# An antibody against an ArsR-type domain, edit by edit

A lysine stood on one of the target's helices, its positive charge facing the antibody's light chain. The target was a bacterial HTH ArsR-type domain-containing protein, and the binder was an antibody Fv. Every structure and every effect on binding described here was predicted by computer, and none was measured.

Target sequence: MENYLSARFNALGDATRLAVVERLSGGSQTVSDLAKAHPMVLSAFTKHLGILERAGLITTEKVGRVRICHLNHAAMADLEGWLTDRQALWNRRLHRLERLIQSEKDDLP

Starting heavy and light chains: VH: QVQLVQSGAEVKKPGASVKVSCKGSGYNIASYPMHWVRQAPGQRLEWIGEIHAGSDYTKYNQKFKGRVTLTVDISASTAYMELSSLRSEDTAVYYCARLLLDYGDEHAPDIWGQGTLVTVSS VL: DVVMTQSPLSLPVTPGEPASISCRSSQSLLDPDGYSYLNWYLQKPGQSPQLLIYGASNRASGVPDRFSGSGSGTDFTLKISRVEAEDVGVYYCMQGLLAPITFGQGTKVEIK

Co-folded model of the target and the binder:
């Protein structure tokens, strides 16, 4: 699980892959429908889907003769949580500094 | 072991249609994209389009302006390229080529049919 | 459309000597992951194209190691370290990133 954080951010570091994740946030889509929205050759586009799937950001399944892509909402929540934790850590450091400054003022005559 | 065998040469008049077949053996034709490419005499290779039957996907070169239709008969393991409203400049050798599709892998069309000469003359 | 430009267009060679073919694309074929969507094909006389190199530098299965590819983005090179008689034919570069797929003009390699 911990090894996936870096891979997940790297996978999102591409305009095509970001666009795919954004579309899947609105609901699952077939591979065909996703690919038609991009000017890429199918193989170039599906390379991006493979990168997203190996990073755990999407899953695919075959339903009848079509392949459907699903966003991994738990993986997205993990990324959001990591960012929120970093923000909370920084806020605690600022709060500690604020208290230190106030205690120095209180010690002055 | 993997082979693509195309239908024989065709002679057509302007305005007619041609349907070239490409039979795949040694693999599942529905699992891999099939590309179609042509080569007019003395000219560079020109892409016609691609089809992936397993995902119900096609994409065409705009140059053909809706004159081309790609289909696959999965049960016959055969891909088809139909070109309508033929012109003399459509005279070319037409190839089918399989692309190994694997998510995240970098592949190119690797197995090619033997080619089908289509001659358009009045 | 991505324009692919090869040079030279004709390359007479002496067997046993090296050969080099360049290919330039009108726009970058590089993705952020470092992959270049550039492939090389050889079309021997009377035959279909056969894949030599994919992803700019990866030899296809069964291709001799005297063939090598290099380059990234827009500028690519195919090298043959020692040309053999069976290497004659027309070499094409191909971009596989954007539809329509496009090919270079071809480089005819022949024994002089």
């Amino acid at each position: 699980m911990e090894n996936y954080l870096s891979a997940r951010f790297n996978a999102l570091g591409d305009a095509t892959r970001l666009a795919v994740v954004e579309r899947l946030s609105g609901g699952s889509q077939t591979v065909s429908d996703l690919a038609k929205a991009h000017p890429m050759v199918l193989s170039a586009f599906t390379k991006h889907l493979g990168i997203l799937e190996r990073a755990g950001l999407i899953t695919t399944e075959k339903v009848g003769r079509v392949r459907i892509c699903h966003l991994n909402h738990a993986a997205m929540a993990d990324l959001e949580g990591w960012l929120t934790d970093r923000q909370a850590l920084w806020n605690r450091r600022l709060h500690r500094l604020e208290r230190l400054i106030q205690s120095e003022k209180d010690d002055l005559p | 072991q993997v082979q693509l065998v195309q239908s024989g040469a065709e002679v057509k008049k302007p305005g007619a249609s041609v349907k070239v077949s490409c039979k795949g053996s040694g693999y599942n034709i529905a699992s891999y994209p099939m590309h179609w490419v042509r080569q007019a005499p003395g000219q560079r290779l020109e892409w016609i389009g691609e089809i992936h039957a397993g995902s119900d996907y096609t994409k065409y070169n705009q140059k053909f302006k809706g004159r081309v239709t790609l289909t696959v008969d999965i049960s016959a393991s055969t891909a088809y390229m139909e070109l309508s409203s033929l012109r003399s400049e459509d005279t070319a050798v037409y190839y089918c080529a399989r692309l190994l599709l694997d998510y995240g892998d970098e592949h190119a069309p690797d197995i090619w049919g033997q080619g089908t000469l289509v001659t358009v003359s009045s | 459309d991505v324009v692919m430009t090869q040079s030279p267009l004709s390359l007479p060679v002496t067997p046993g000597e090296p050969a080099s073919i360049s290919c330039r694309s009108s726009q970058s074929l590089l993705d952020p992951d470092g992959y270049s969507y550039l492939n090389w094909y050889l079309q021997k006389p009377g035959q279909s194209p056969q894949l030599l190199i994919y992803g700019a530098s990866n030899r296809a299965s069964g291709v001799p190691d005297r063939f090598s590819g290099s380059g990234s983005g827009t500028d690519f090179t195919l090298k043959i370290s020692r040309v053999e008689a069976e290497d004659v034919g027309v070499y094409y570069c191909m971009q596989g990133l954007l539809a329509p797929i496009t090919f270079g003009q071809g480089t005819k390699v022949e024994i002089k």

Residues are numbered sequentially along each chain, without an antibody numbering scheme. The lysine, target K47, began in a salt bridge with light D31. Nearby, the target loop from H38 to V41 led into a helix at L42, and this stretch met CDR-L3 and CDR-H2. Each step edited the running best, initially the starting design, and was compared with it.

## Around target V41, L42 and S43

Step 1 was heavy L101->V in CDR-H3, and the predicted grip on the target tightened. Leucine had rested against target S43 and T46, whereas the shorter valine only grazed target V41 and S43.

Elsewhere, light D33 settled against target K47 and light L98 against target M40, while two salt bridges disappeared: heavy D56 to target R65, and light D33 to target R17. A smaller side chain may have let the antibody seat differently, but these mixed changes did not clearly explain the gain. Heavy V101 was carried forward.

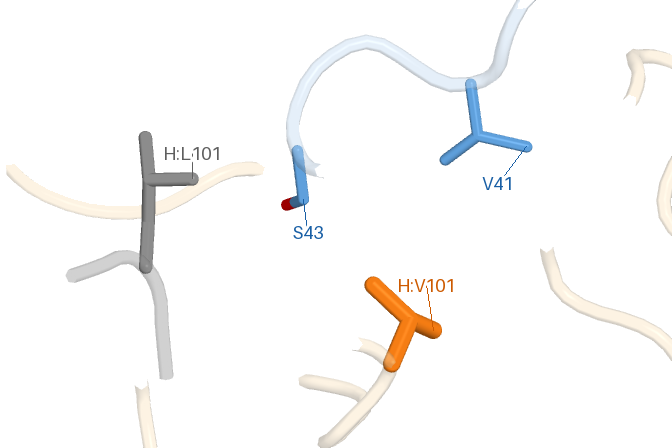
Heavy L101->V beside target V41 and S43, with the old binder laid onto the new pose, the old side chain in gray, the new one in orange and target residues in blue. These views use one predicted model apiece and draw its polar contacts as dashes; the discussion ignores those that don't recur across predictions.

In step 2, once heavy E50->V was made, the modelled interaction was severely undermined. This CDR-H2 glutamate had lain against target L42 and hydrogen-bonded to its backbone. The variant could not be placed reliably on the target. Valine is shorter and its side chain cannot accept a hydrogen bond, which probably cost the antibody an anchor. Glutamate stayed.

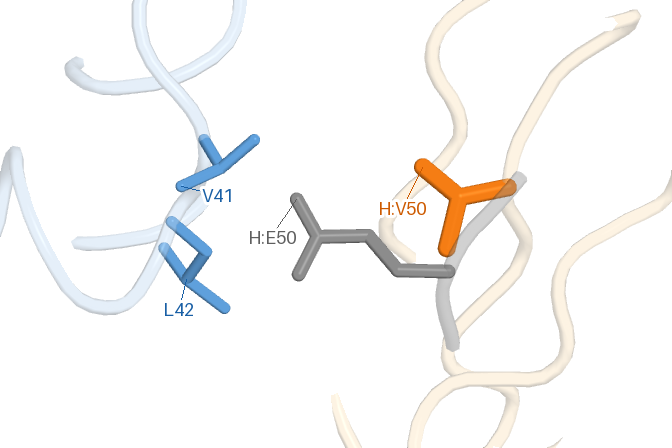
Heavy E50->V with target V41 and L42.

Step 3 paired heavy H35->F with light A99->Y, leaving predicted binding on par with the running best. In CDR-H1, histidine had just brushed target V41, and phenylalanine found no lasting partner. In CDR-L3, tyrosine kept alanine's backbone hydrogen bond to target P39 and added packing against target P39, M40 and V41.

The pose also shifted. CDR-L1 gained contact with target K47 and I51, but heavy E50 and D56 lost their hydrogen bonds, and heavy H52 came away from target L42. Gains on one side may have offset losses on the other. Neither edit was kept.

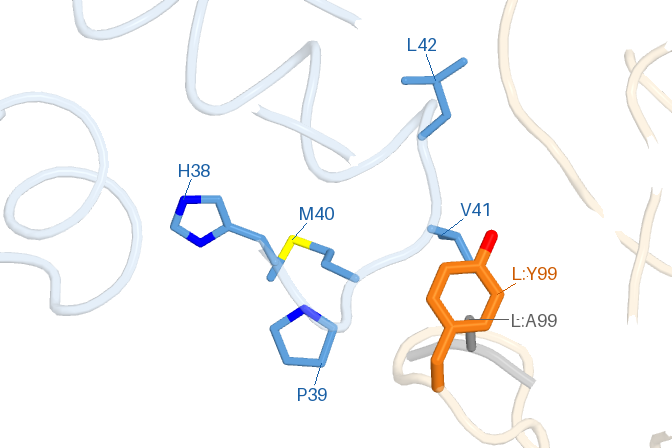
Light A99->Y alongside the target stretch from H38 to L42.

## CDR-L1 and the flanks of the target loop

Step 4, light D31->G, seemed to hurt predicted binding badly. The aspartate had formed a salt bridge with target K47, and with glycine no dependable pose emerged. Glycine removes the charge and makes a loop more flexible, and either effect could have mattered. The edit was dropped.

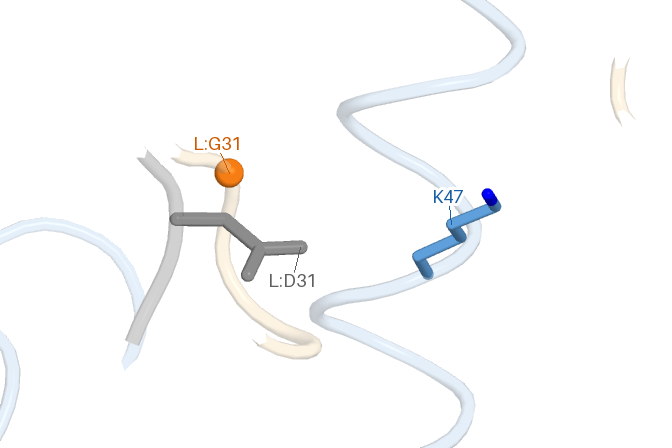
Light D31->G opposite target K47.

Step 5 combined heavy S55->R with light D33->R, and the computed grip loosened sharply. Heavy S55 had only skimmed target S32 and R65, while light D33 had lain against target K47 in a salt bridge. The variant's position on the target was uncertain. Repulsion between the new light-chain arginine and the lysine was a plausible cause, although the heavy-chain edit could not be cleared. Both were discarded.

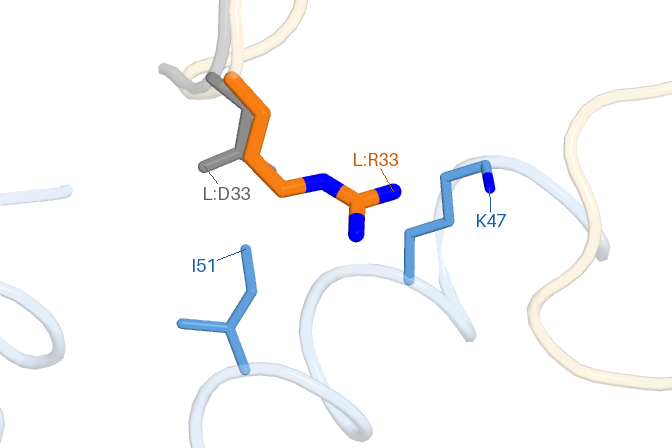
Light D33->R with target K47 and I51.

In step 6, once heavy E50->I and light I101->L were made, the predicted interaction was greatly weakened. Heavy E50 had bonded to the backbone of target L42, and light I101 had touched target V41. No trustworthy pose was left to inspect. As in step 2, a hydrophobic side chain had replaced the glutamate, suggesting the same missing hydrogen bond, though the leucine's share was unknown. The running best stood.

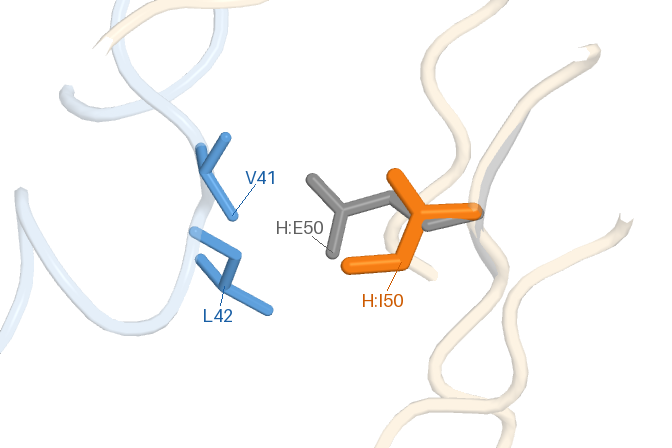
Heavy E50->I near target V41 and L42, with the variant laid onto the earlier design's pose.

Step 7, heavy Y57->Q with light L98->V, made the binder far inferior to the running best in predicted binding. The tyrosine had spread across target S32, A35, K36 and L42, and the leucine had covered target P39 and M40. The variant found no convincing placement. Glutamine lacks tyrosine's broad, flat face, and valine reaches less far than leucine, but this step alone could not separate the two losses. Neither edit went forward.

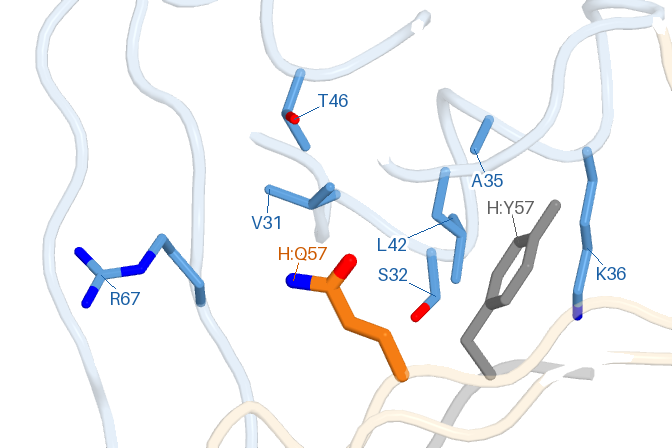
Heavy Y57->Q among target residues including S32, A35, K36 and L42.

## Between target D14 and H48

Step 8, light P32->S, seemed to help predicted binding. Proline had sat against target D14 and H48. Serine stayed against target D14 and added a hydrogen bond to it, while neighboring light D33 regained its salt bridge with target R17 and stopped packing against target K47. A small hydroxyl donor suits a carboxylate, which may explain the improvement. Light S32 joined the running best.

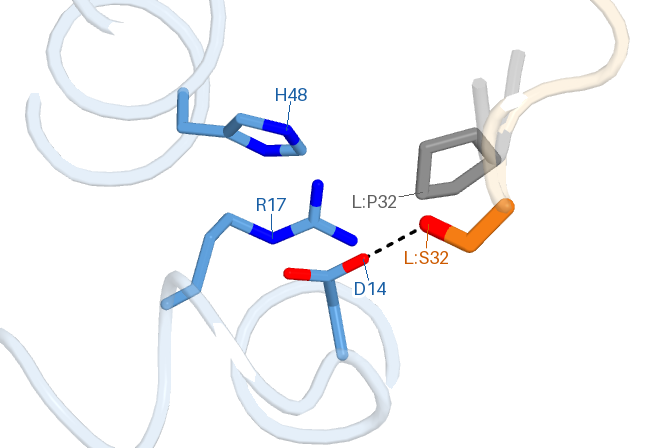
Light P32->S with target D14, R17 and H48.

Step 9 was light D31->N, and the modelled grip loosened. Asparagine, similar in shape but neutral, traded the salt bridge with target K47 for a hydrogen bond to target H48. Light D33 again packed against target K47 and lost its bridge to target R17, and heavy V101 left target S43. Together with the glycine result, this suggested that the negative charge itself mattered. Aspartate was retained.

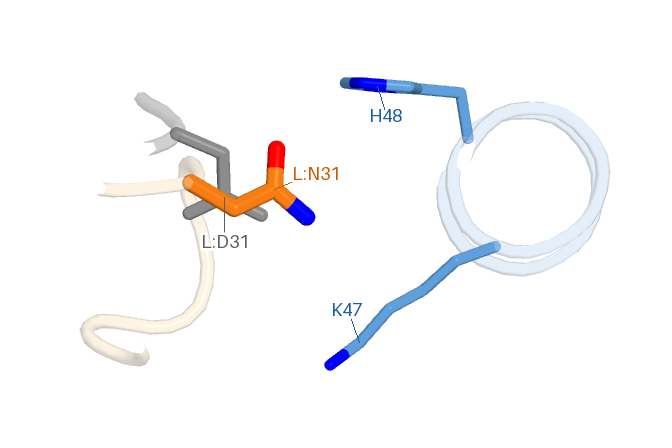
Light D31->N beside target K47 and H48.

## The CDR3 loops and the edges of the site

In step 10, once light L98->V was made on its own, the predicted interaction was essentially preserved. Leucine's packing against target P39 and M40 gave way to glancing contact with those residues and target V41. That packing was apparently dispensable, which pointed to heavy Y57->Q as the likelier trouble in step 7. The running best kept its leucine.

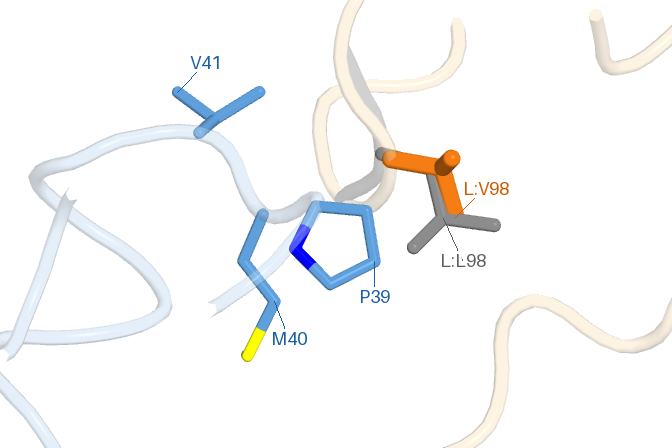
Light L98->V next to target P39, M40 and V41.

Step 11, heavy V101->T, left the binder about level with the running best in expected binding. Valine had leaned on target S43, while the similarly sized but polar threonine made no consistent target contact. The contact therefore seemed to contribute little. Valine remained.

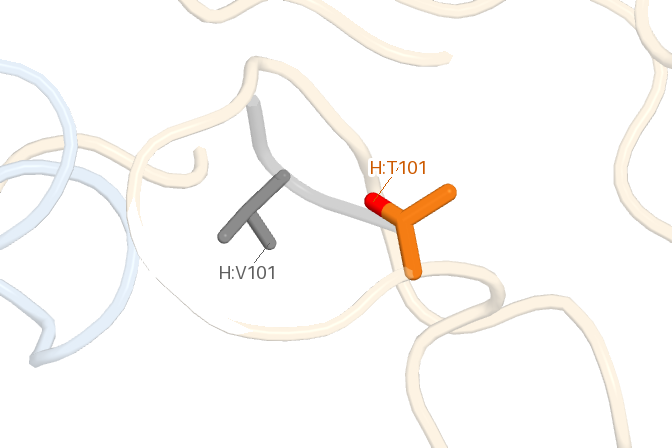
Heavy V101->T, with the old binder laid onto the new pose and no target residue close enough to be drawn.

Step 12, light S32->K with light I101->W, seemed to do major harm to predicted binding. Lysine still touched target D14, but serine's hydrogen bond to that residue was replaced by one to the backbone of target G13. Tryptophan sat against target V41, as isoleucine had. Heavy E50 gained contact with target V41, and heavy V101 lost target S43.

These modest changes did not account for so large a drop. The tryptophan may have crowded the interface, or the lysine may have been ill-suited to the neighborhood of target R17. Both edits were set aside.

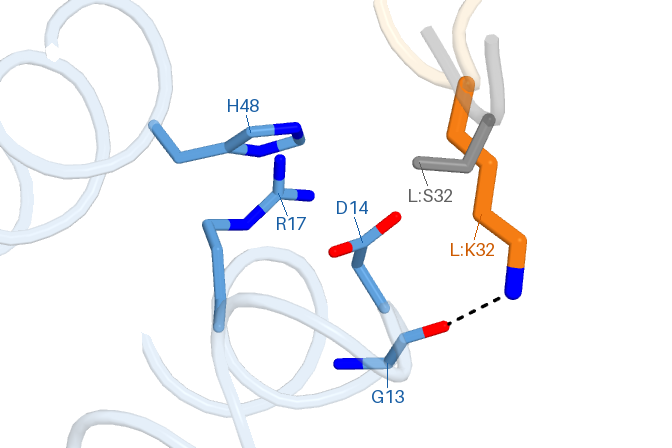
Light S32->K with target G13, D14, R17 and H48.

Step 13 combined heavy S55->V with light Y35->D, and the predicted grip tightened. Where serine had hardly reached target S32 and R65, valine made a hydrophobic contact with target V31. Where tyrosine had been only in faint contact with target K47, aspartate formed a salt bridge with it.

The backbone of heavy G54 also gained a hydrogen bond to target K62, and light D33 packed against target K47. On the other hand, light D33 came close to the like-charged target D14, and heavy K59 lost its bond to the backbone of target M40. Both edits made chemical sense, but neither was tested alone, so they were credited and carried forward as a pair.

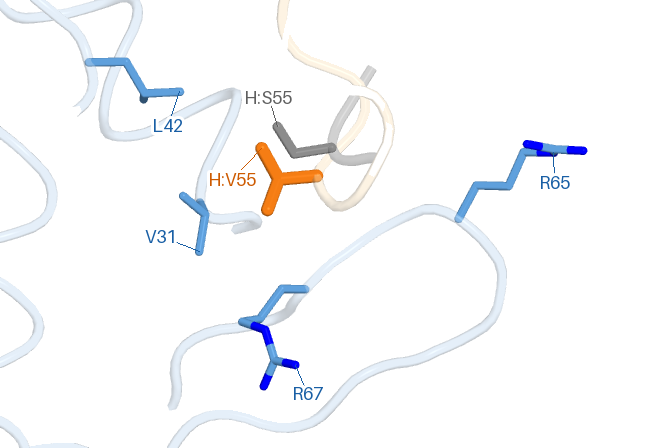
Heavy S55->V with target V31, L42, R65 and R67.

In step 14, once light L98->S and light A99->S were made, the computed interaction stayed much as it was. Light S98 exchanged leucine's packing for a hydrogen bond to the backbone of target P39. Light S99 kept the backbone-to-backbone bond with that proline and also touched target M40, while heavy K59 lost its bond to the backbone of target H38. This part of CDR-L3 may have tolerated different side chains because it held on through its main chain. Neither edit was adopted.

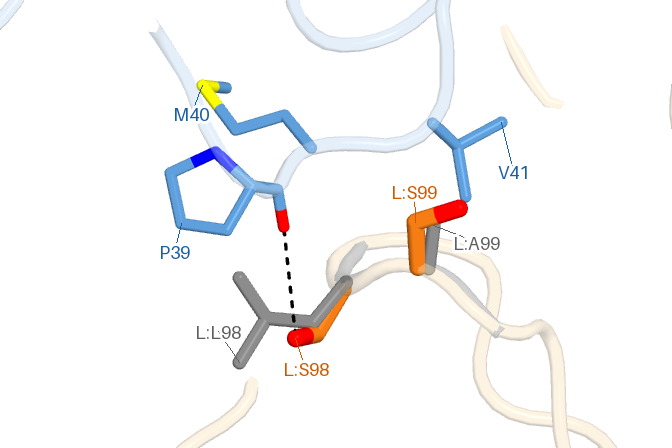
Light L98->S and light A99->S beside target P39, M40 and V41.

## The whole interface

The overall best design came from step 13. It carried heavy S55->V, heavy L101->V, light P32->S and light Y35->D, and its predicted binding was far better than that of the start.

Final heavy and light chains: VH: QVQLVQSGAEVKKPGASVKVSCKGSGYNIASYPMHWVRQAPGQRLEWIGEIHAGVDYTKYNQKFKGRVTLTVDISASTAYMELSSLRSEDTAVYYCARLLVDYGDEHAPDIWGQGTLVTVSS VL: DVVMTQSPLSLPVTPGEPASISCRSSQSLLDSDGDSYLNWYLQKPGQSPQLLIYGASNRASGVPDRFSGSGSGTDFTLKISRVEAEDVGVYYCMQGLLAPITFGQGTKVEIK

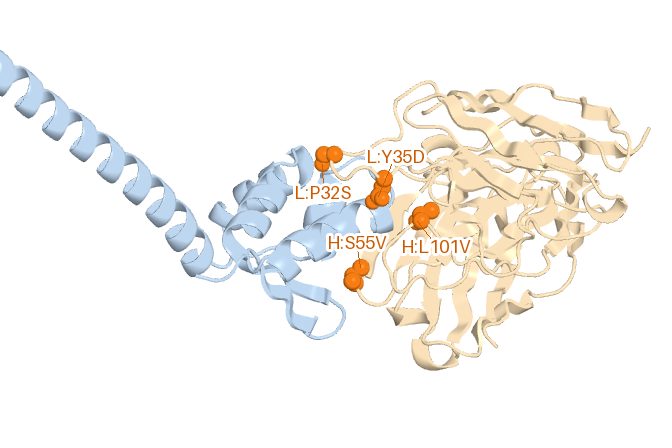
The whole final complex, with the target in pale blue, the binder in pale orange and side chains that differ from the start as orange spheres.

The predictions favored an acidic CDR-L1 around target K47, with aspartates at light 31, 33 and 35. The evidence was most direct at light 31, where both neutral replacements fared worse. At light 32, they favored a small hydrogen-bond donor facing target D14.

On the heavy chain, they favored glutamate at 50 to meet the backbone of target L42. Paired edits suggested a broad aromatic side chain at heavy 57 and a small hydrophobic one at heavy 55, beside target V31. At heavy 101, compact valine was preferred to leucine, and threonine served about as well.

CDR-L3 held the target loop through backbone hydrogen bonds at light 97 and 99, with isoleucine at light 101 against target V41 and some freedom of side chain at light 98 and 99. The predictions argued against hydrophobic replacements for heavy E50 and against removing the charge of light D31. Less certainly, since these edits came in pairs, they also argued against positive charges in CDR-L1 and extra bulk at light 101.